The target is the UPF0102 protein GXZ67_06190 from Clostridiaceae bacterium.

Target sequence: MNSIEIGIHSEQAVSDYLSRQGYVLLARNLRFHNAGELDLVFLFMRRIVIVEVKSRRASCRYGDAIEAVDSAKKMRIYSAAKRLAHRNGLESCEFCFIVACVTHDRIGNAQKIKISTF

Starting nanobody sequence: QVQLQESGGGLVQAGGSLRLSCAASRSLSSFDELNWYRQPPGMQRELVATITSNGVTNYADSVKGRFTISRDRARNTVYLQMNSLKPEDTGVYYCNALRWNYGIGKLSDYWGQGTQVTVSS

Here is the predicted structure of the unmutated complex.
Amino acid sequence: MNSIEIGIHSEQAVSDYLSRQGYVLLARNLRFHNAGELDLVFLFMRRIVIVEVKSRRASCRYGDAIEAVDSAKKMRIYSAAKRLAHRNGLESCEFCFIVACVTHDRIGNAQKIKISTF
Amino acid sequence: QVQLQESGGGLVQAGGSLRLSCAASRSLSSFDELNWYRQPPGMQRELVATITSNGVTNYADSVKGRFTISRDRARNTVYLQMNSLKPEDTGVYYCNALRWNYGIGKLSDYWGQGTQVTVSS
């Protein structure tokens, strides 16, 4: 499975996982002109939850469960989220930002998902 | 236009039970979240319980194990069963519904008028 296919499977796995937790999917791969892109956008308990999805192989290094989103990426995500809030009338909603790290096996199957806020 | 009407509030002794009802003027399947909030005297409104369109429930820590949210889709009614009531559960309880309208990209936020719950010691 190539990297594009792994990325698609990772996003779907995260979406399925969060949906089973009661998160309501609002949008996928939402792009904003002159700003960033949002991988997954959910509604949960009156909050707008922005999810950045990362894929990692199971053979990756010991210890670290979740890699941080770098500062430049964070700024693009925040900019896109601000655009979303303005365009869709969501300024009164709380926004939550999470990274979901999907570990997959050598054939591309999702093994586990770890979540952290940023 | 959506209308939510709460009922079932009242005065109850500590340790007692109440069942709140919220009748909706639209099918419950049209909402993404159905919530109960409460506003204790002199405090801000706080989330008590949530049921999502796929039936997942969530509760505030202060009510877990004592309160149960449920729904009856045939009657367009959301319930809050409140057991083992404590004086700190006193407040106005509000039914709330959220709908994401994909057609216009807006979040609709509907509230009932509230029903008073008073728990005496």

All structures and changes in binding described here are computed predictions, not measurements.

## Variant 1

The nanobody receives D32->N, T52->S, G105->L and D109->S. Originally, D32 rests on target V24, T52 on target G22, the G105 backbone hydrogen-bonds to target N88, and D109 forms a salt bridge with target R46.

Predicted affinity rises, and this becomes the working design. L105 keeps the backbone bond and reaches target L30, while N32 and S52 keep their partners. Target R46 trades its salt bridge for a hydrogen bond to S109 and loses bonds to binder Y37 and N96. Binder W100 leaves target N88 and bonds to the backbone of target L26. The added hydrophobic contact at 105 may help, although no substitution is tested alone.

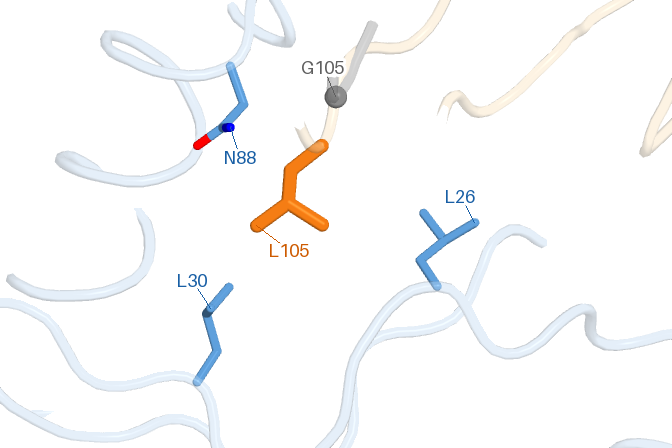
G105->L beside target L26, L30 and N88, with the old residue gray, the new one orange and the target blue. Each close-up shows one of several predicted models, with close polar atoms joined by dashes; some don't hold up in repeat predictions, and the text doesn't count them.

## Variant 2

I104->E and L105->E put two acids in CDR3, where I104 grazes target N88 and L105 lies against target L30.

The calculation disfavors the pair. E105 gains a salt bridge to target R87 but loses L30, suggesting that an ion pair may not repay the loss of hydrophobic contact here.

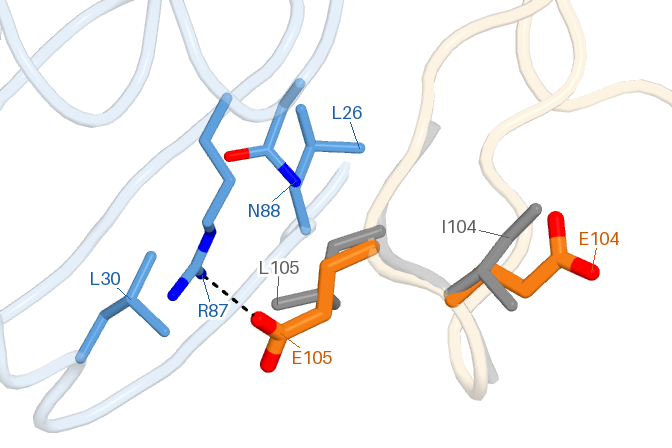
L105->E and I104->E with target L26, L30, R87 and N88.

## Variant 3

This variant combines S53->R, N54->W, L98->Y and S109->L. S53 brushes target V24, N54 bonds to the backbone of target S19, L98 contacts target L43 and R46, and S109 bonds to that same arginine.

Predicted affinity falls sharply, and no reliable binding mode emerges. All four side chains grow, so crowding is plausible, as is the loss of hydrogen bonds.

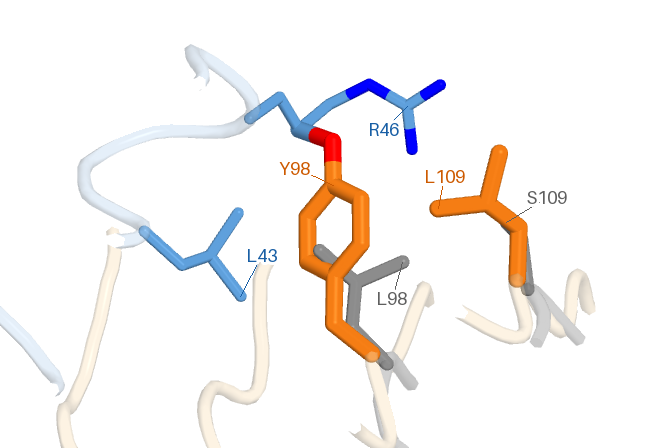
L98->Y and S109->L with target L43 and R46.

## Variant 4

Next come Y59->H, Y102->F and I104->H. Y102 lies on target L26 and bonds to the backbone of target L25, while Y59 and I104 only skim target M45 and N88, respectively.

The set is predicted to be strongly deleterious, and the nanobody cannot be placed with confidence. Phenylalanine lacks tyrosine's hydroxyl, but the old contacts do not explain so large a loss.

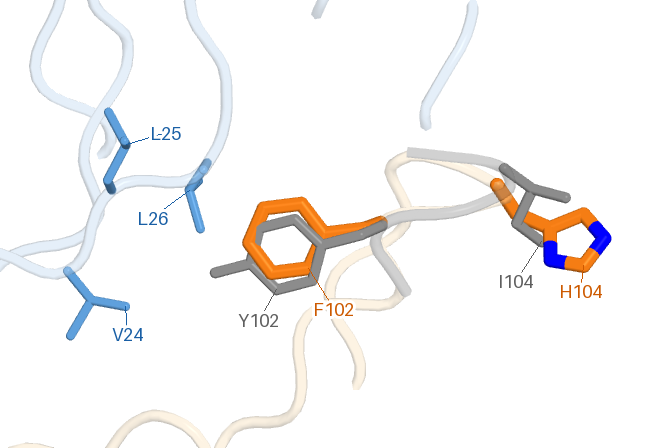
Y102->F and I104->H with target V24, L25 and L26.

## Variant 5

The substitutions are S52->G, N58->E, L98->R and Y102->G. On the target, S52 meets G22, N58 meets F44 and M45, L98 meets L43 and R46, and Y102 meets L25 and L26.

Predicted affinity decreases greatly, leaving the complex uncertain. R98 may repel target R46, and two glycines may loosen the binding loops.

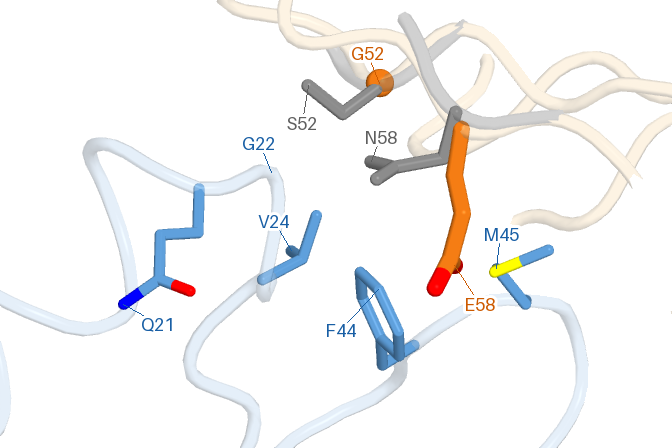
N58->E and S52->G, overlaid on the working design's pose, with target Q21, G22, V24, F44 and M45.

## Variant 6

S53->V alters a residue at the edge of target V24, and L105->S alters the leucine against target L30.

Predicted affinity falls. V53 settles onto V24, but S105 loses L30 while keeping its backbone bond, and binder N54 loses its bond to target S19. As in variant 2, a polar residue at 105 accompanies a loss, which suggests that the leucine side chain matters.

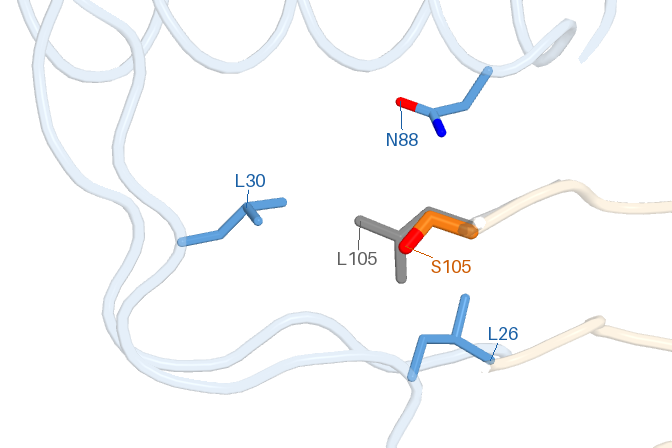
L105->S with target L26, L30 and N88.

## Variant 7

V56->T and L98->P replace a valine lying on target Q21 and G22 and a leucine touching target L43 and R46.

The calculation strongly disfavors this variant and finds no dependable pose. Proline may distort the base of CDR3, while threonine puts a hydroxyl where a methyl group sat.

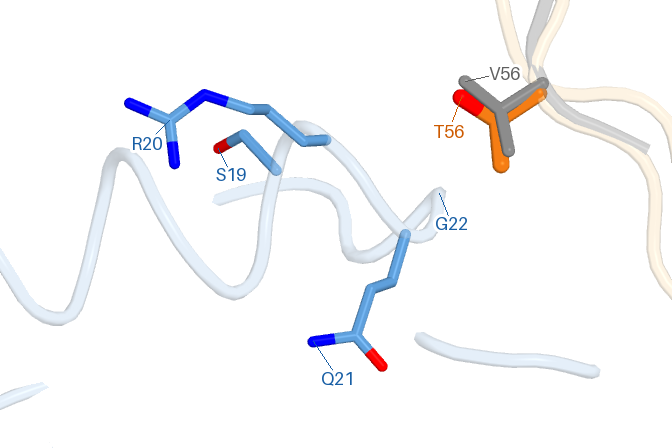
V56->T, overlaid on the working design's pose, with target S19, R20, Q21 and G22.

## Variant 8

Here N54->D joins L105->F and L107->K. N54 bonds to the backbone of target S19, and the leucines contact target L30 and L90, respectively.

Predicted affinity falls steeply, with no trustworthy placement. Lysine brings charge to a hydrophobic contact, aspartate cannot donate a side-chain hydrogen bond, and phenylalanine adds bulk. Any of these could contribute.

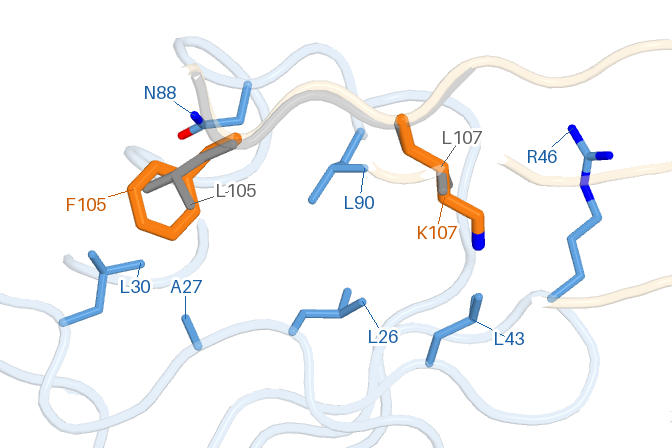
L105->F and L107->K, overlaid on the working design's pose, with target residues including L26, L30, N88 and L90.

## Variant 9

This variant carries E33->Q, Y102->P and K106->E. E33 touches target L43 and M45 and bonds to the backbones of target M45 and R46. Y102 engages target L25 and L26, and K106 grazes target R87 and N88.

The combination is predicted to be beneficial and becomes the working design. Q33 loses only the R46 bond, P102 has no stable contact, and E106 rests against N88 and hydrogen-bonds to it. The backbone bond to N88 shifts from binder L105 to L107, the I104 backbone bonds to target R87, and V56 reaches target R20. Binder Y37 and L98 lose contact with R46. Proline may reshape CDR3 to suit the target loop around N88, and the tyrosine's contacts appear dispensable in this combination.

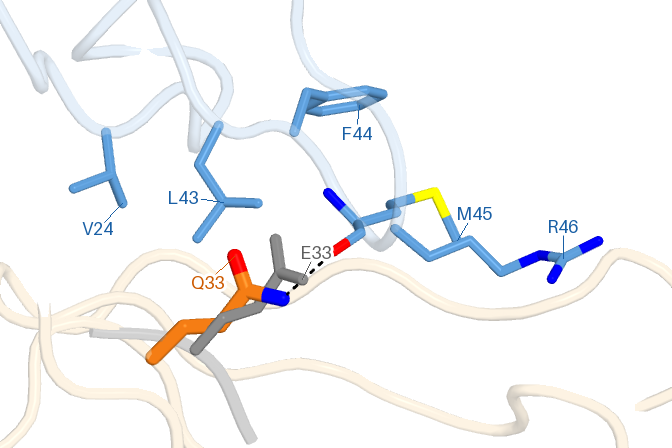
E33->Q with target V24, L43, F44, M45 and R46.

## Variant 10

S52->Y and W100->M change the serine against target G22 and the tryptophan that spans target L26 and L90 and bonds to the L26 backbone.

The pair is strongly disfavored by the calculation, and the binding mode is unresolved. Tyrosine may be too large beside G22, and methionine offers neither tryptophan's broad ring nor its NH donor.

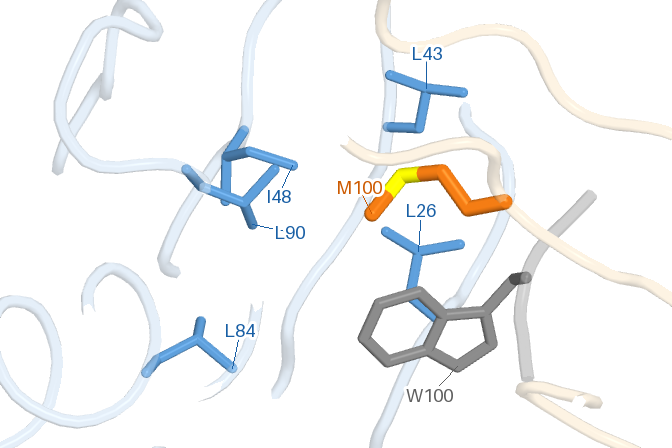
W100->M with target L26, L43, I48, L84 and L90.

## Variant 11

N32->I and Y59->D alter two residues that at this stage only brush target V24 and M45, respectively.

Predicted affinity increases, and both substitutions enter the working design. I32 sits against V24, whereas D59 remains peripheral. Matching one hydrophobic side chain with another is the likelier explanation, though the two effects are not separated.

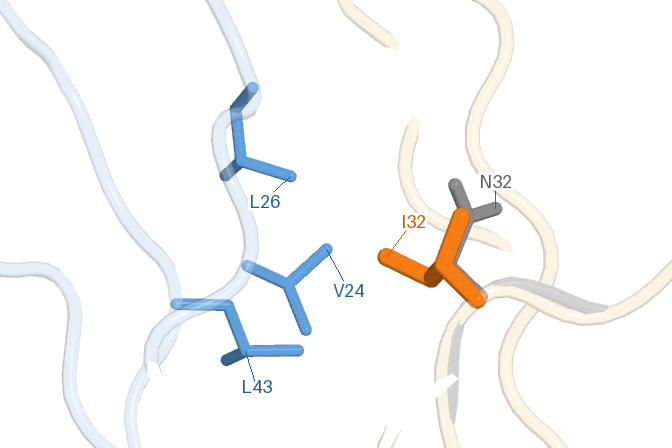
N32->I with target V24, L26 and L43.

## Variant 12

T50->E and N58->S change two neighbors of target M45. N58 also contacts target F44 and bonds to the backbone of target Q21.

Predicted affinity decreases sharply. E50 still meets M45, but S58 retains only a glancing contact with it. Binder Q33 loses its bond to M45, and V56 loses target R20 and Q21. Serine is probably too short to bridge these two target segments, and a charge beside methionine may add to the cost.

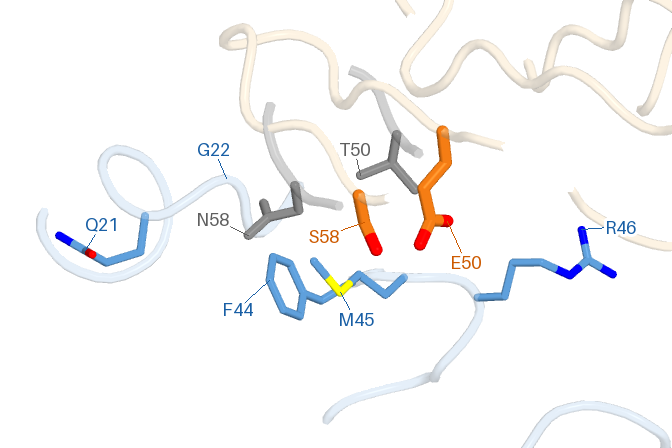
N58->S and T50->E with target Q21, G22, F44, M45 and R46.

## Variant 13

Q33->D, S52->T, V56->D and N58->L arrive together. On the target, Q33 holds L43 and M45, S52 touches G22, V56 covers R20 to G22, and N58 links Q21 with F44 and M45.

The result is predicted to be highly deleterious, with no convincing pose. Leucine cannot make side-chain hydrogen bonds, and the two aspartates may be costly to bury.

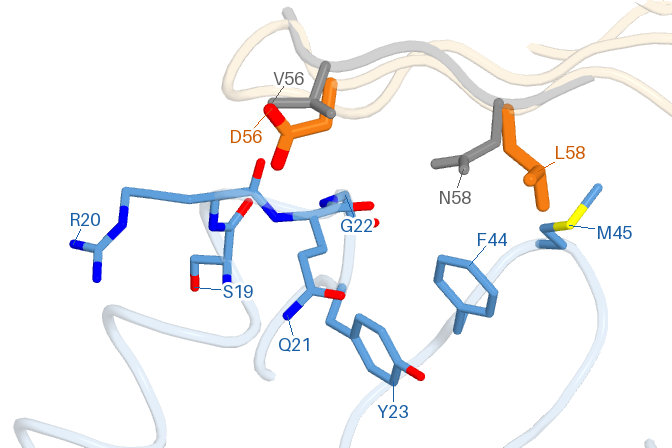
N58->L and V56->D, overlaid on the working design's pose, with target S19 to Y23, F44 and M45.

## Variant 14

I32->N, S52->T and D59->Y restore earlier residues, alongside I104->T. I32 and S52 contact target V24 and G22, D59 skims target M45, and the I104 backbone bonds to target R87.

Predicted affinity falls greatly, and the placement becomes unreliable. Weaker contact with V24 may contribute, but all three restored residues occur in earlier modelled complexes, so the size of the loss is unexplained.

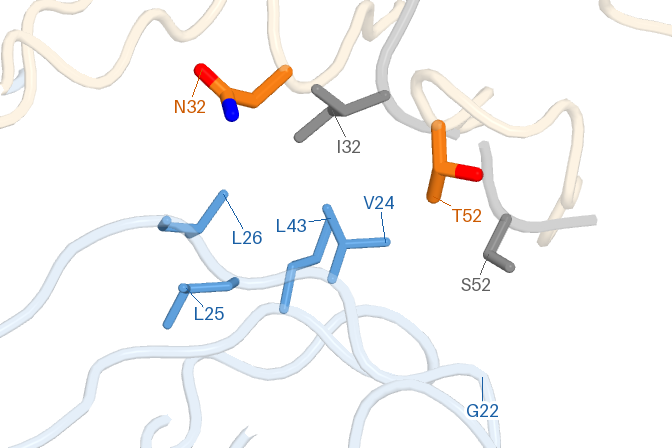
I32->N and S52->T with target G22, V24, L25, L26 and L43.

## Variant 15

The substitutions are N54->L, V56->F and P102->S. N54 bonds to target S19, V56 lies along target R20 to G22, and P102 lightly touches target L26.

The calculation heavily disfavors them and settles on no clear pose. Leucine lacks asparagine's amide, phenylalanine may crowd the target backbone, and serine may relax CDR3.

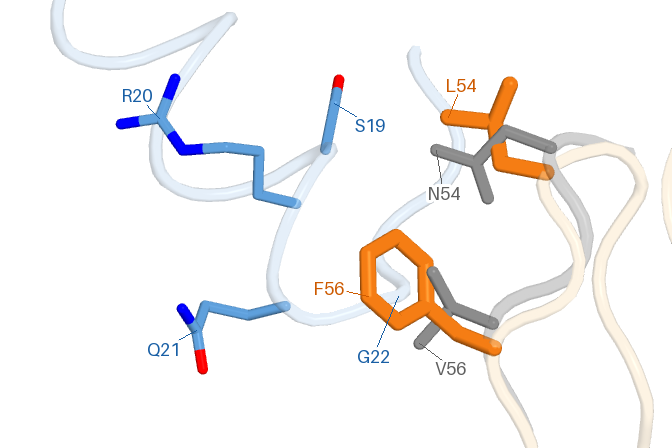
V56->F and N54->L with target S19, R20, Q21 and G22.

## Variant 16

T50->R, S52->G and P102->V replace residues that respectively contact target M45, contact target G22 and graze target L26.

Predicted affinity decreases steeply, and the modelled complex is doubtful. Both charges tried at 50 accompany large losses, hinting that the surface near M45 prefers a compact, neutral partner, though neither is tested alone.

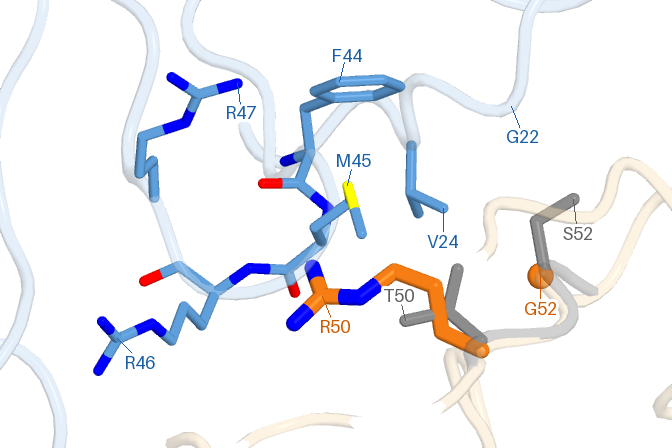
T50->R and S52->G, overlaid on the working design's pose, with target G22, V24 and F44 to R47.

## Variant 17

I32->P is paired with L107->Y. I32 rests on target V24, while L107 lies against target G89 and L90 and bonds backbone to backbone with target N88.

This pair is predicted to be strongly deleterious, yielding no reliable structure for the complex. Proline may bend CDR1, and tyrosine may not fit the leucine's space.

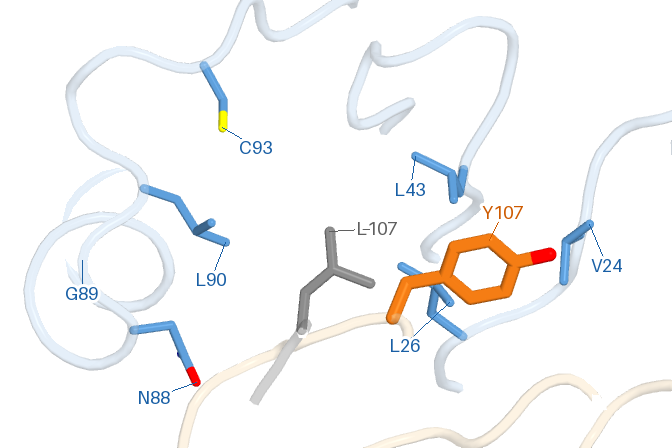
L107->Y with target residues including N88, G89, L90 and C93.

## Variant 18

N54->S, V56->G and W100->E alter the residues facing target S19, target R20 to G22, and target L26 and L90, respectively.

Predicted affinity falls sharply, without a credible binding mode. All three side chains shrink, probably giving up contact surface, and glutamate would put a charge between two leucines.

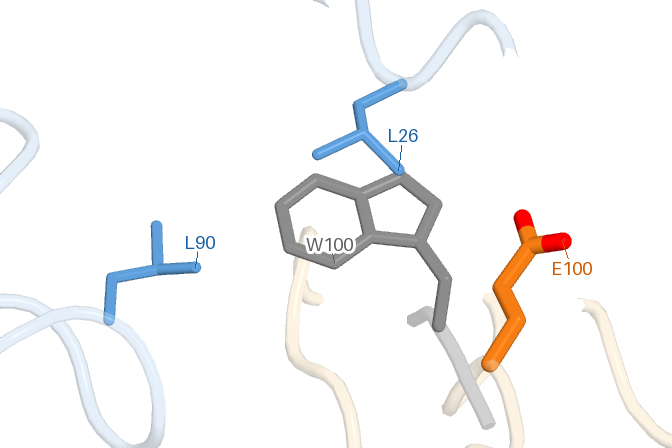
W100->E, overlaid on the working design's pose, with target L26 and L90.

## The resulting design

Variant 11 is the best overall, with predicted affinity far above that of the start. It carries D32->I, E33->Q, T52->S, Y59->D, Y102->P, G105->L, K106->E and D109->S, and its interface is modelled with confidence.

Final sequence: QVQLQESGGGLVQAGGSLRLSCAASRSLSSFIQLNWYRQPPGMQRELVATISSNGVTNDADSVKGRFTISRDRARNTVYLQMNSLKPEDTGVYYCNALRWNPGILELSSYWGQGTQVTVSS

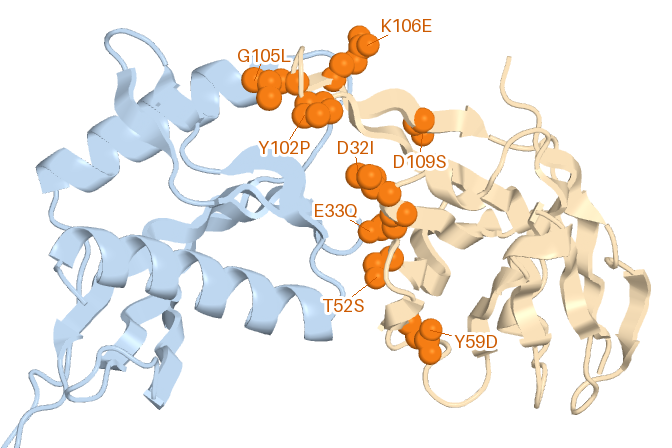
The whole final complex, with the target pale blue, the binder pale orange and side chains that differ from the start as orange spheres.

## What this target wants

The predictions favor hydrophobic side chains on the target's nonpolar patches: binder I32 on target V24, W100 across target L26 and L90, L105 among target L30, F32, L84 and R87, and L107 on target G89 and L90. They also favor amides where the target exposes its backbone, with binder Q33, N54 and N58 bonding to target M45, S19 and Q21. Compact, neutral binder residues T50, S52 and V56 fit around target M45 and R20 to G22, while E106 and the CDR3 backbone hold target R87 and N88.

Because the substitutions come in groups, each positional preference is an inference. With that caution, the predictions argue against charge at binder positions 50, 56, 98, 100, 105 and 107, aromatic bulk at 52, 54 and 56, proline at 32 or 98, and removing the amides at 54 and 58.